Engineer: A tryptophan with arginines nearby marks this site on a bacterial target, the protein required for attachment to host cells.

The target sequence is: MPRRRVWIVVTDGARVRHFRAWYDPDGGHVIRPVREEVYDPARRKGEELLADRPGRTQNRSHDMGRHAMEPDTDPKRVEKERFARHVAEDLREAFVAGEFNELALVAAPKTLGDLRAALDDRLRGLVKVEVAKDLTTLSDTELEAELRPLIWPQLAE

The starting nanobody is: QVQLVESGGGLVQAGGSLRLSCAASGSINGDTIMGWYRQAPGKQRELVAAISDSGTANYADSVKGRFTISRDNAKNTVYLQMNSLKPGDTAVYYCNLRIYGDDDVDPYWGQGTQVTVSS

The two are predicted to dock like this:
Amino acid sequence: MPRRRVWIVVTDGARVRHFRAWYDPDGGHVIRPVREEVYDPARRKGEELLADRPGRTQNRSHDMGRHAMEPDTDPKRVEKERFARHVAEDLREAFVAGEFNELALVAAPKTLGDLRAALDDRLRGLVKVEVAKDLTTLSDTELEAELRPLIWPQLAE
Amino acid sequence: QVQLVESGGGLVQAGGSLRLSCAASGSINGDTIMGWYRQAPGKQRELVAAISDSGTANYADSVKGRFTISRDNAKNTVYLQMNSLKPGDTAVYYCNLRIYGDDDVDPYWGQGTQVTVSS
Repeated sequence: MPRRRVWIVVTDGARVRHFRAWYDPDGGHVIRPVREEVYDPARRKGEELLADRPGRTQNRSHDMGRHAMEPDTDPKRVEKERFARHVAEDLREAFVAGEFNELALVAAPKTLGDLRAALDDRLRGLVKVEVAKDLTTLSDTELEAELRPLIWPQLAE
Repeated sequence: QVQLVESGGGLVQAGGSLRLSCAASGSINGDTIMGWYRQAPGKQRELVAAISDSGTANYADSVKGRFTISRDNAKNTVYLQMNSLKPGDTAVYYCNLRIYGDDDVDPYWGQGTQVTVSS
């Protein structure tokens, strides 16, 4: 069996924190942060202008001076879906680079659904742990304590 | 210190094949991932394929089905068999070696070998 190389994604749809977890012969069961990213509206505006824009552009005439928007075209919802696709592409790159063979996803249910929808079938098949909680604001120490029993349930004390 | 030496590049007609080799020398400790990157003129370096010390291989979509990465751990050597080559595969190919889980050690790179695919 290949050694487990777990990649952990903790996100709220605007911030993502990435961790690795593995067994090191010298260091034991290790969880380490890899990187984190926070939504950047300026870069996302540029991406919308340059990328394929098949979605609806907000129609000012439909708005009629109101801020009402159709639920399916909510700008915050659209941005969260775009962020999930961005995260999925990052995971795809890490996978091709050999960084992991197992995924753990940690996010509130709606964000978790966005991530699963954005993952291709291969990556989706690597998801072995899902936690339907937004843990994005925990410190590294607190987050590791939450994640450890989920990654290695057999080691609970 | 680890040194990487690539070989096997050259000029080939479209549809042809080449096999790249990269030998690693020096002290190598820990779990390693070896791979191939390429850089075409005016483009950013891109990952082509990677292989773990257990033999698990992954490929960029642009080369799946045409390229095969393999590894001989006894020789610390990684290979890239490139079939059905296209002019768009023209690039300098770089060998890469990383130690998994050790972010304090920068990846090792070879000096590169040129692959040119003529139409």

Analyst: Structures and binding effects here are all computed, not measured, and may be mistaken.

Engineer: The first candidate makes the binder substitutions S54→E, Y100→W and D103→E. In CDR2, S54 grazes target P2. In CDR3, Y100 lies against target R5, R20, W22 and E99, while D103 pairs with R20. What happens?

Analyst: It is predicted to bind more tightly and becomes the running best. E54 gains a salt bridge and a backbone hydrogen bond with target R3, W100 keeps the tyrosine's contacts, and E103 adds target V34. Another acid beside the arginines plausibly helps, though no substitution is isolated.

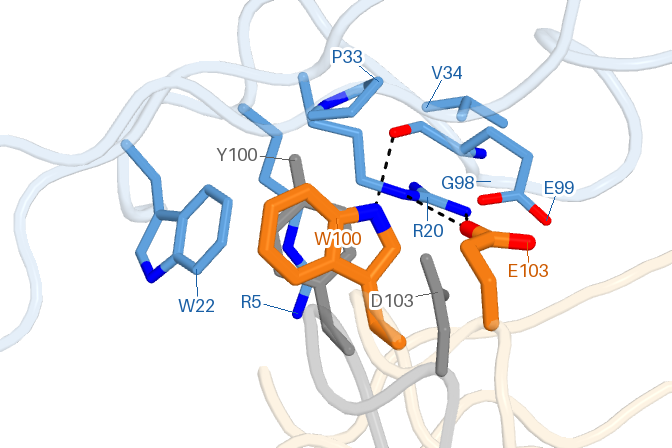
Binder Y100→W and D103→E, with old side chains gray, new ones orange, and target residues including R20, W22 and V34 blue. In every panel, a dashed line is a polar contact in that particular model; the text goes by what most predictions agree on, which may be fewer bonds.

Engineer: What about N58→F and G101→Q? In CDR2, N58 hydrogen-bonds to the backbone of target F95; in CDR3, G101 brushes target R20 and R32.

Analyst: They are expected to hurt badly. No reliable pose emerges, so the cause is uncertain, but phenylalanine's side chain cannot make that hydrogen bond.

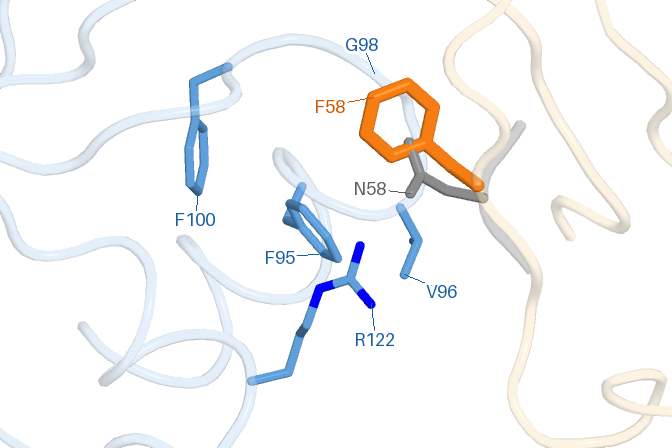
Binder N58→F beside target F95, V96 and G98.

Engineer: And D53→T, E54→D and R98→Y? Both CDR2 acids pair with target R3, D53 also with R5, and CDR3's R98 with target E99.

Analyst: This candidate is predicted to bind far more weakly and cannot be placed confidently. Removing two charges that complement the target may be responsible.

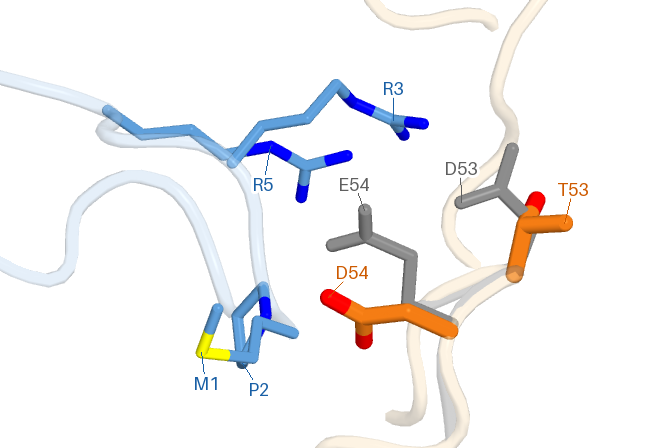
Binder E54→D and D53→T, laid onto the earlier pose near target R3 and R5.

Engineer: Suppose we combine D31→E, E54→R and W100→L. CDR1's D31, like E54, pairs with target R3, and W100 rests against target W22 and its neighbours.

Analyst: Much weaker binding is predicted, with no dependable pose. Arginine may repel target R3, and leucine lacks a ring's broad packing face.

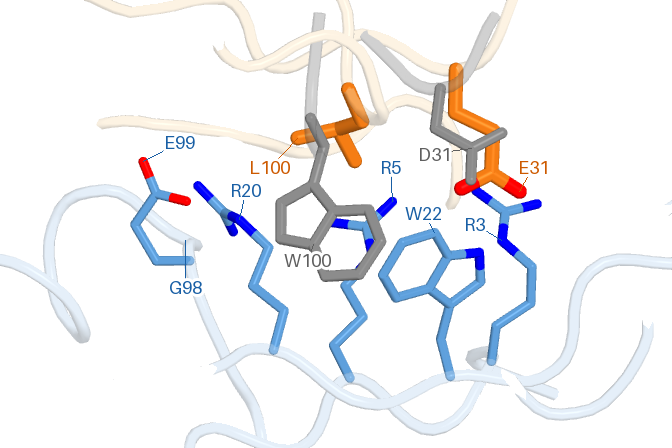
Binder W100→L and D31→E, overlaid on the earlier pose by target R3, R5 and W22.

Engineer: What if D53→T and E54→D, at those arginine-paired acids, come with A50→S? CDR2's A50 touches target A97.

Analyst: That is expected to hurt. S50 gains hydrogen bonds to the backbone of target V96 and G98, but positions 53 and 54 lose their salt bridges, probably the greater cost. Threonine is uncharged, and aspartate may be too short.

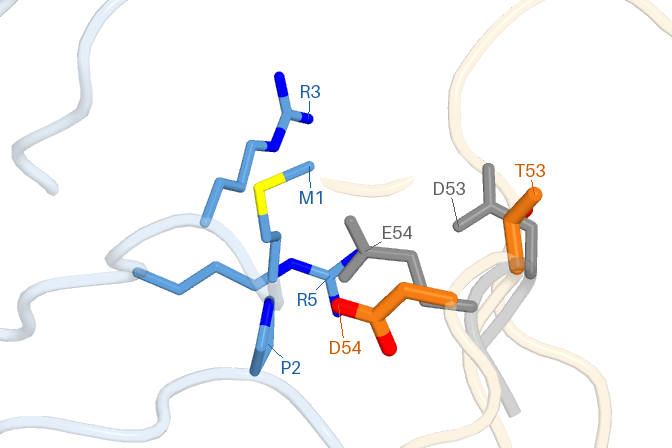
Binder E54→D and D53→T near target P2, R3 and R5.

Engineer: How about W100→Y and D102→R in CDR3? W100 sits against target W22 and bonds to E99's backbone; D102 has no steady partner.

Analyst: Tighter binding is predicted, making this the running best. Y100 keeps the packing without that hydrogen bond, R102 finds no steady partner, and target R5 trades its bridge to binder D53 for contact with binder I33. These contacts don't clearly explain the gain.

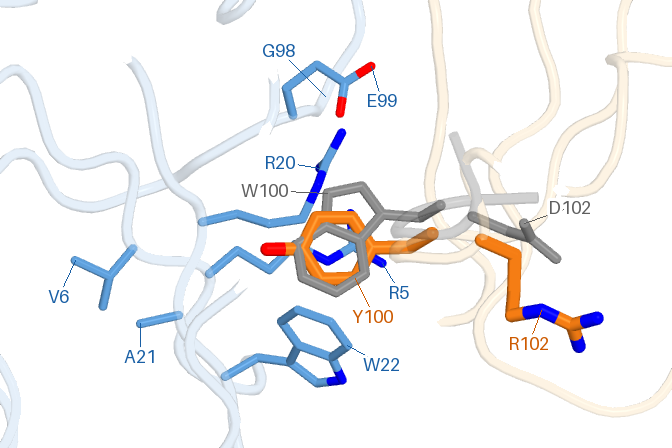
Binder W100→Y and D102→R with target R5, R20, W22 and E99.

Engineer: Next come D31→G, D53→F and Y100→F. Both acids pair with target R3, and Y100 lies against target R5, R20, W22 and E99.

Analyst: Together they are expected to hurt greatly, and no trustworthy pose results. Stripping two acids from beside an arginine is a likely cause.

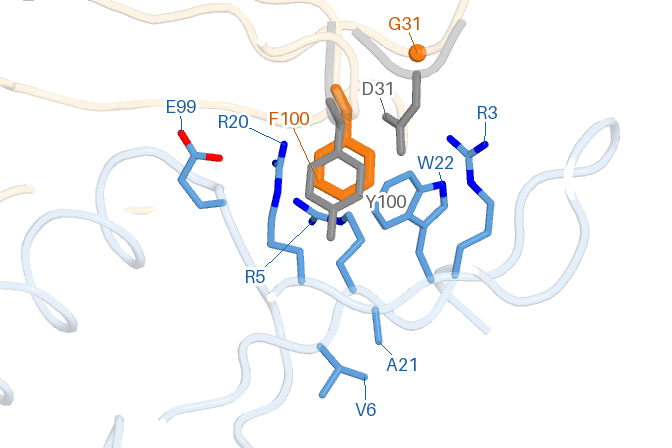
Binder Y100→F and D31→G near target R3, R5 and W22.

Engineer: And D31→R, I33→M and Y100→W? D31 pairs with target R3, CDR1's I33 touches target R5 and G98, and Y100 meets target W22.

Analyst: The candidate is predicted to bind much more weakly. R31 puts positive charge near target R3 and R5, M33 loses R5, and W100 regains the bond to target E99's backbone. Repulsion seems the likeliest explanation.

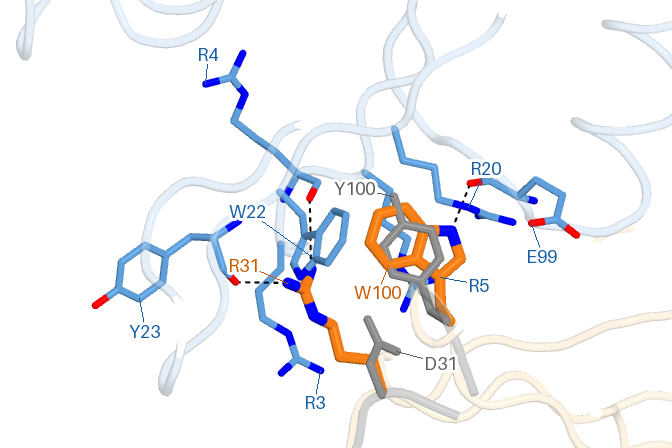
Binder Y100→W and D31→R with target R3, R5 and W22.

Engineer: Consider T56→V, N58→S and Y100→F. CDR2's T56 skims target P2, N58 contacts target F95 and V96, and Y100's partners include target E99.

Analyst: Weaker binding is predicted. V56 settles against target P2 and S58 bonds to the backbone of F95 and V96, but F100 loses target E99 and binder I33 loses target R5. The tyrosine hydroxyl may matter, though its effect isn't isolated.

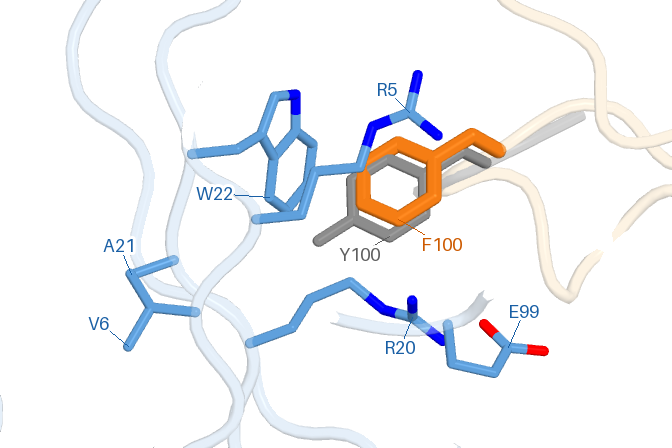
Binder Y100→F among target R5, R20, W22 and E99.

Engineer: What of M34→F, D53→E and D104→G? D53 pairs with target R3; neither CDR1's M34 nor CDR3's D104 has a lasting target contact.

Analyst: They are expected to help, and all carry forward into the running best. F34 makes no steady contact, while E53 and G104 only graze target R3 and W22, respectively. Binder D31 and E54 now bridge to target R5 instead of R3, Y100 bonds to target E99's backbone, and G101's backbone bonds to target W22. The benefit may come indirectly, through this resettling.

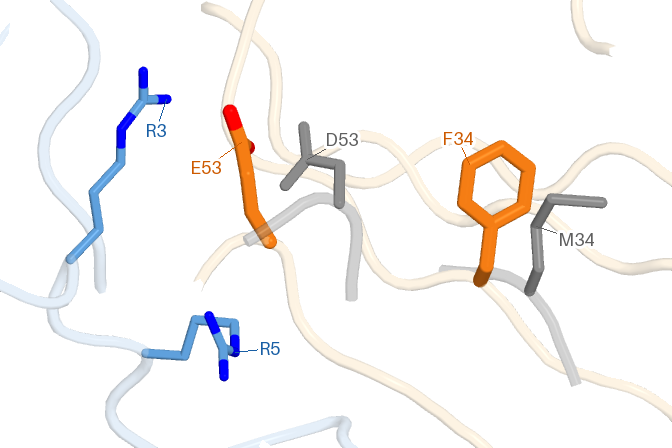
Binder D53→E and M34→F with target R3 and R5.

Engineer: Then I33→F, R102→G and E103→K? I33 touches target R5 and G98, R102 now touches target D26, and E103's backbone bonds to target R32.

Analyst: Predicted binding falls sharply, without a credible pose. Phenylalanine may crowd its neighbours, and lysine brings positive charge toward an arginine-rich surface.

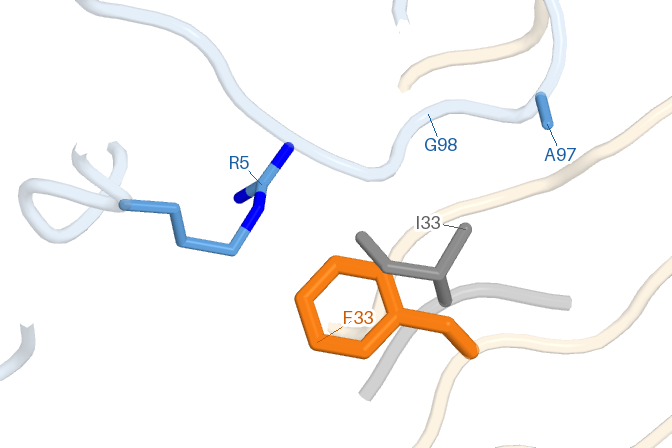
Binder I33→F beside target R5, A97 and G98.

Engineer: How do N58→Y and G104→I fare? N58 bonds to target F95's backbone, and G104 lightly touches target W22.

Analyst: They are expected to hurt severely. Y58 lies against target F95, V96 and G98, and I104 against W22 and R32, but the F95 hydrogen bond disappears, as do other CDR3 contacts with target R20, D26 and R32. Added bulk apparently displaces more useful interactions.

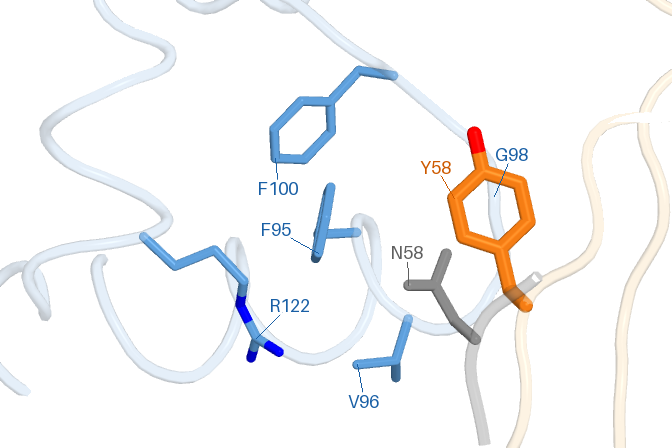
Binder N58→Y beside target F95, V96 and G98.

Engineer: Take G30→D, E54→W and Y100→I. CDR1's G30 brushes target R3 and D24, E54 pairs with target R5, and Y100 contacts target R5, W22 and E99.

Analyst: Far weaker binding is predicted, with the pose unresolved. Losing both a salt bridge and the ring at 100 could explain it.

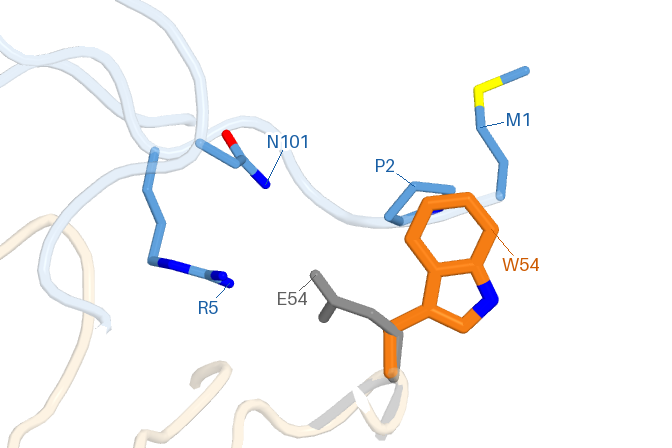
Binder E54→W, laid onto the earlier pose near target P2 and R5.

Engineer: And D31→F, I33→L and Y100→N? All three existing residues touch target R5, D31 through a salt bridge.

Analyst: This is expected to hurt heavily. No convincing pose appears, perhaps because that arginine loses an acid and an aromatic partner at once.

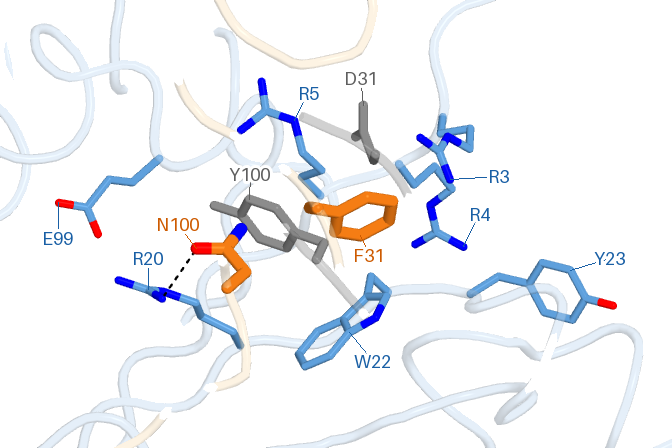
Binder Y100→N and D31→F with target R3, R5 and W22.

Engineer: Within CDR2, what about A50→Y, E53→W and E54→L? A50 touches target A97, E53 skims target R3, and E54 contacts target P2 and R5.

Analyst: The candidate is predicted to bind far more weakly, and its placement is uncertain. Tyrosine may not fit against the target helix, and both acids are gone.

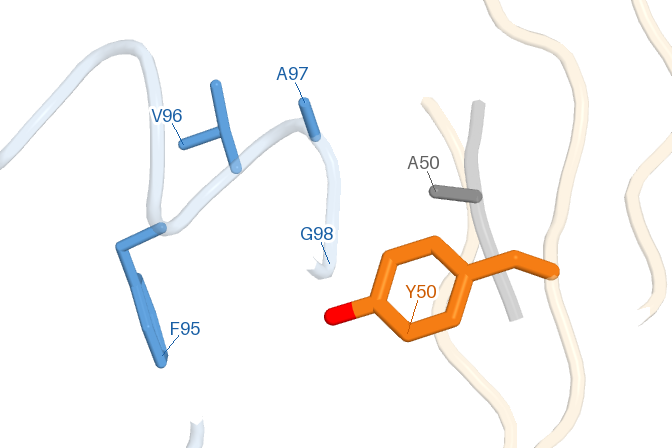
Binder A50→Y by target V96, A97 and G98.

Engineer: Suppose we make G30→I, D31→F and G101→P. G30 grazes target R3 and D24, D31 pairs with target R5, and G101's backbone bonds to target W22.

Analyst: A large loss of binding is expected, with no reliable pose. Proline could distort CDR3, while phenylalanine cannot replace the salt bridge.

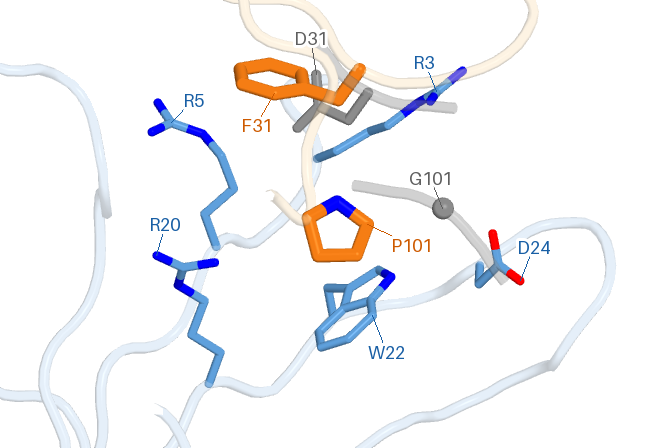
Binder D31→F and G101→P near target R3, R5 and W22.

Engineer: What about R98→K, R102→T and V105→W in CDR3? R98 touches target E99, R102 target D26, and V105 target R20 and W22.

Analyst: Predicted binding is essentially unchanged, so the running best stays. K98 and W105 keep the same partners, while T102 adds target G27 and a hydrogen bond to D24. These positions seem tolerant.

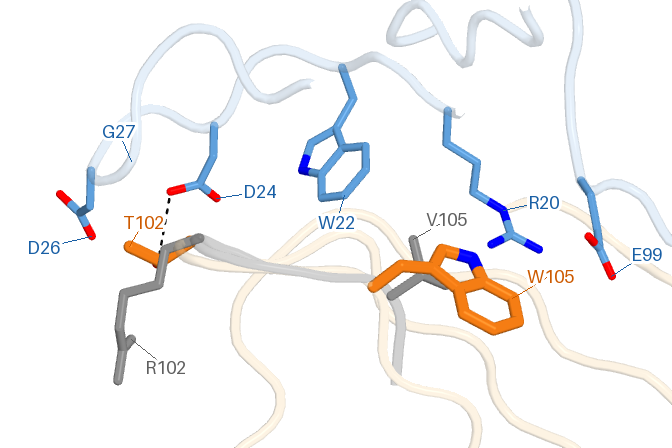
Binder R102→T and V105→W with target R20, W22, D24 and D26.

Engineer: Which design is best overall?

Analyst: The one carrying M34→F, D53→E, S54→E, D102→R, D103→E and D104→G, which is predicted to bind far more tightly than the start, with a confidently modelled interface.

Its sequence is: QVQLVESGGGLVQAGGSLRLSCAASGSINGDTIFGWYRQAPGKQRELVAAISEEGTANYADSVKGRFTISRDNAKNTVYLQMNSLKPGDTAVYYCNLRIYGREGVDPYWGQGTQVTVSS

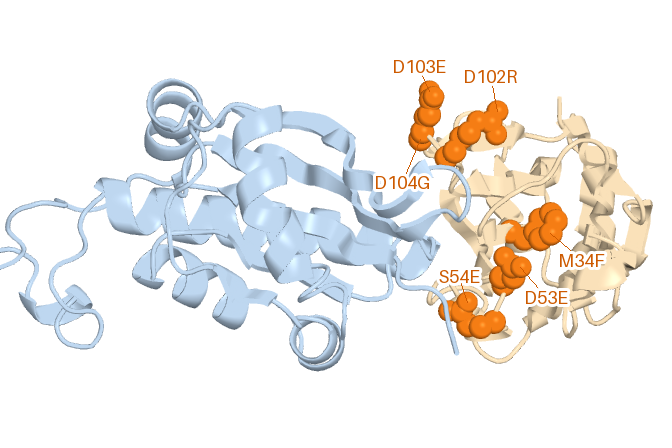
The final complex, with the target pale blue, the binder pale orange, and side chains differing from the start as orange spheres.

Engineer: So what does this target want from a binder?

Analyst: The predictions favor acids at binder positions 31 and 54, facing target R3 and R5, with glutamate's reach at 54 and I33 packed alongside. They favor tyrosine at 100 against target R5 and W22, followed by a glycine whose backbone bonds to W22. At the target helix, framework L47 and small A50 supply packing, while N58 bonds to target F95's backbone.

They disfavor positive or hydrophobic replacements for those acids, aromatic bulk at 33, 50 or 58, and losing the ring at 100. Since every candidate combines substitutions, each preference remains an inference.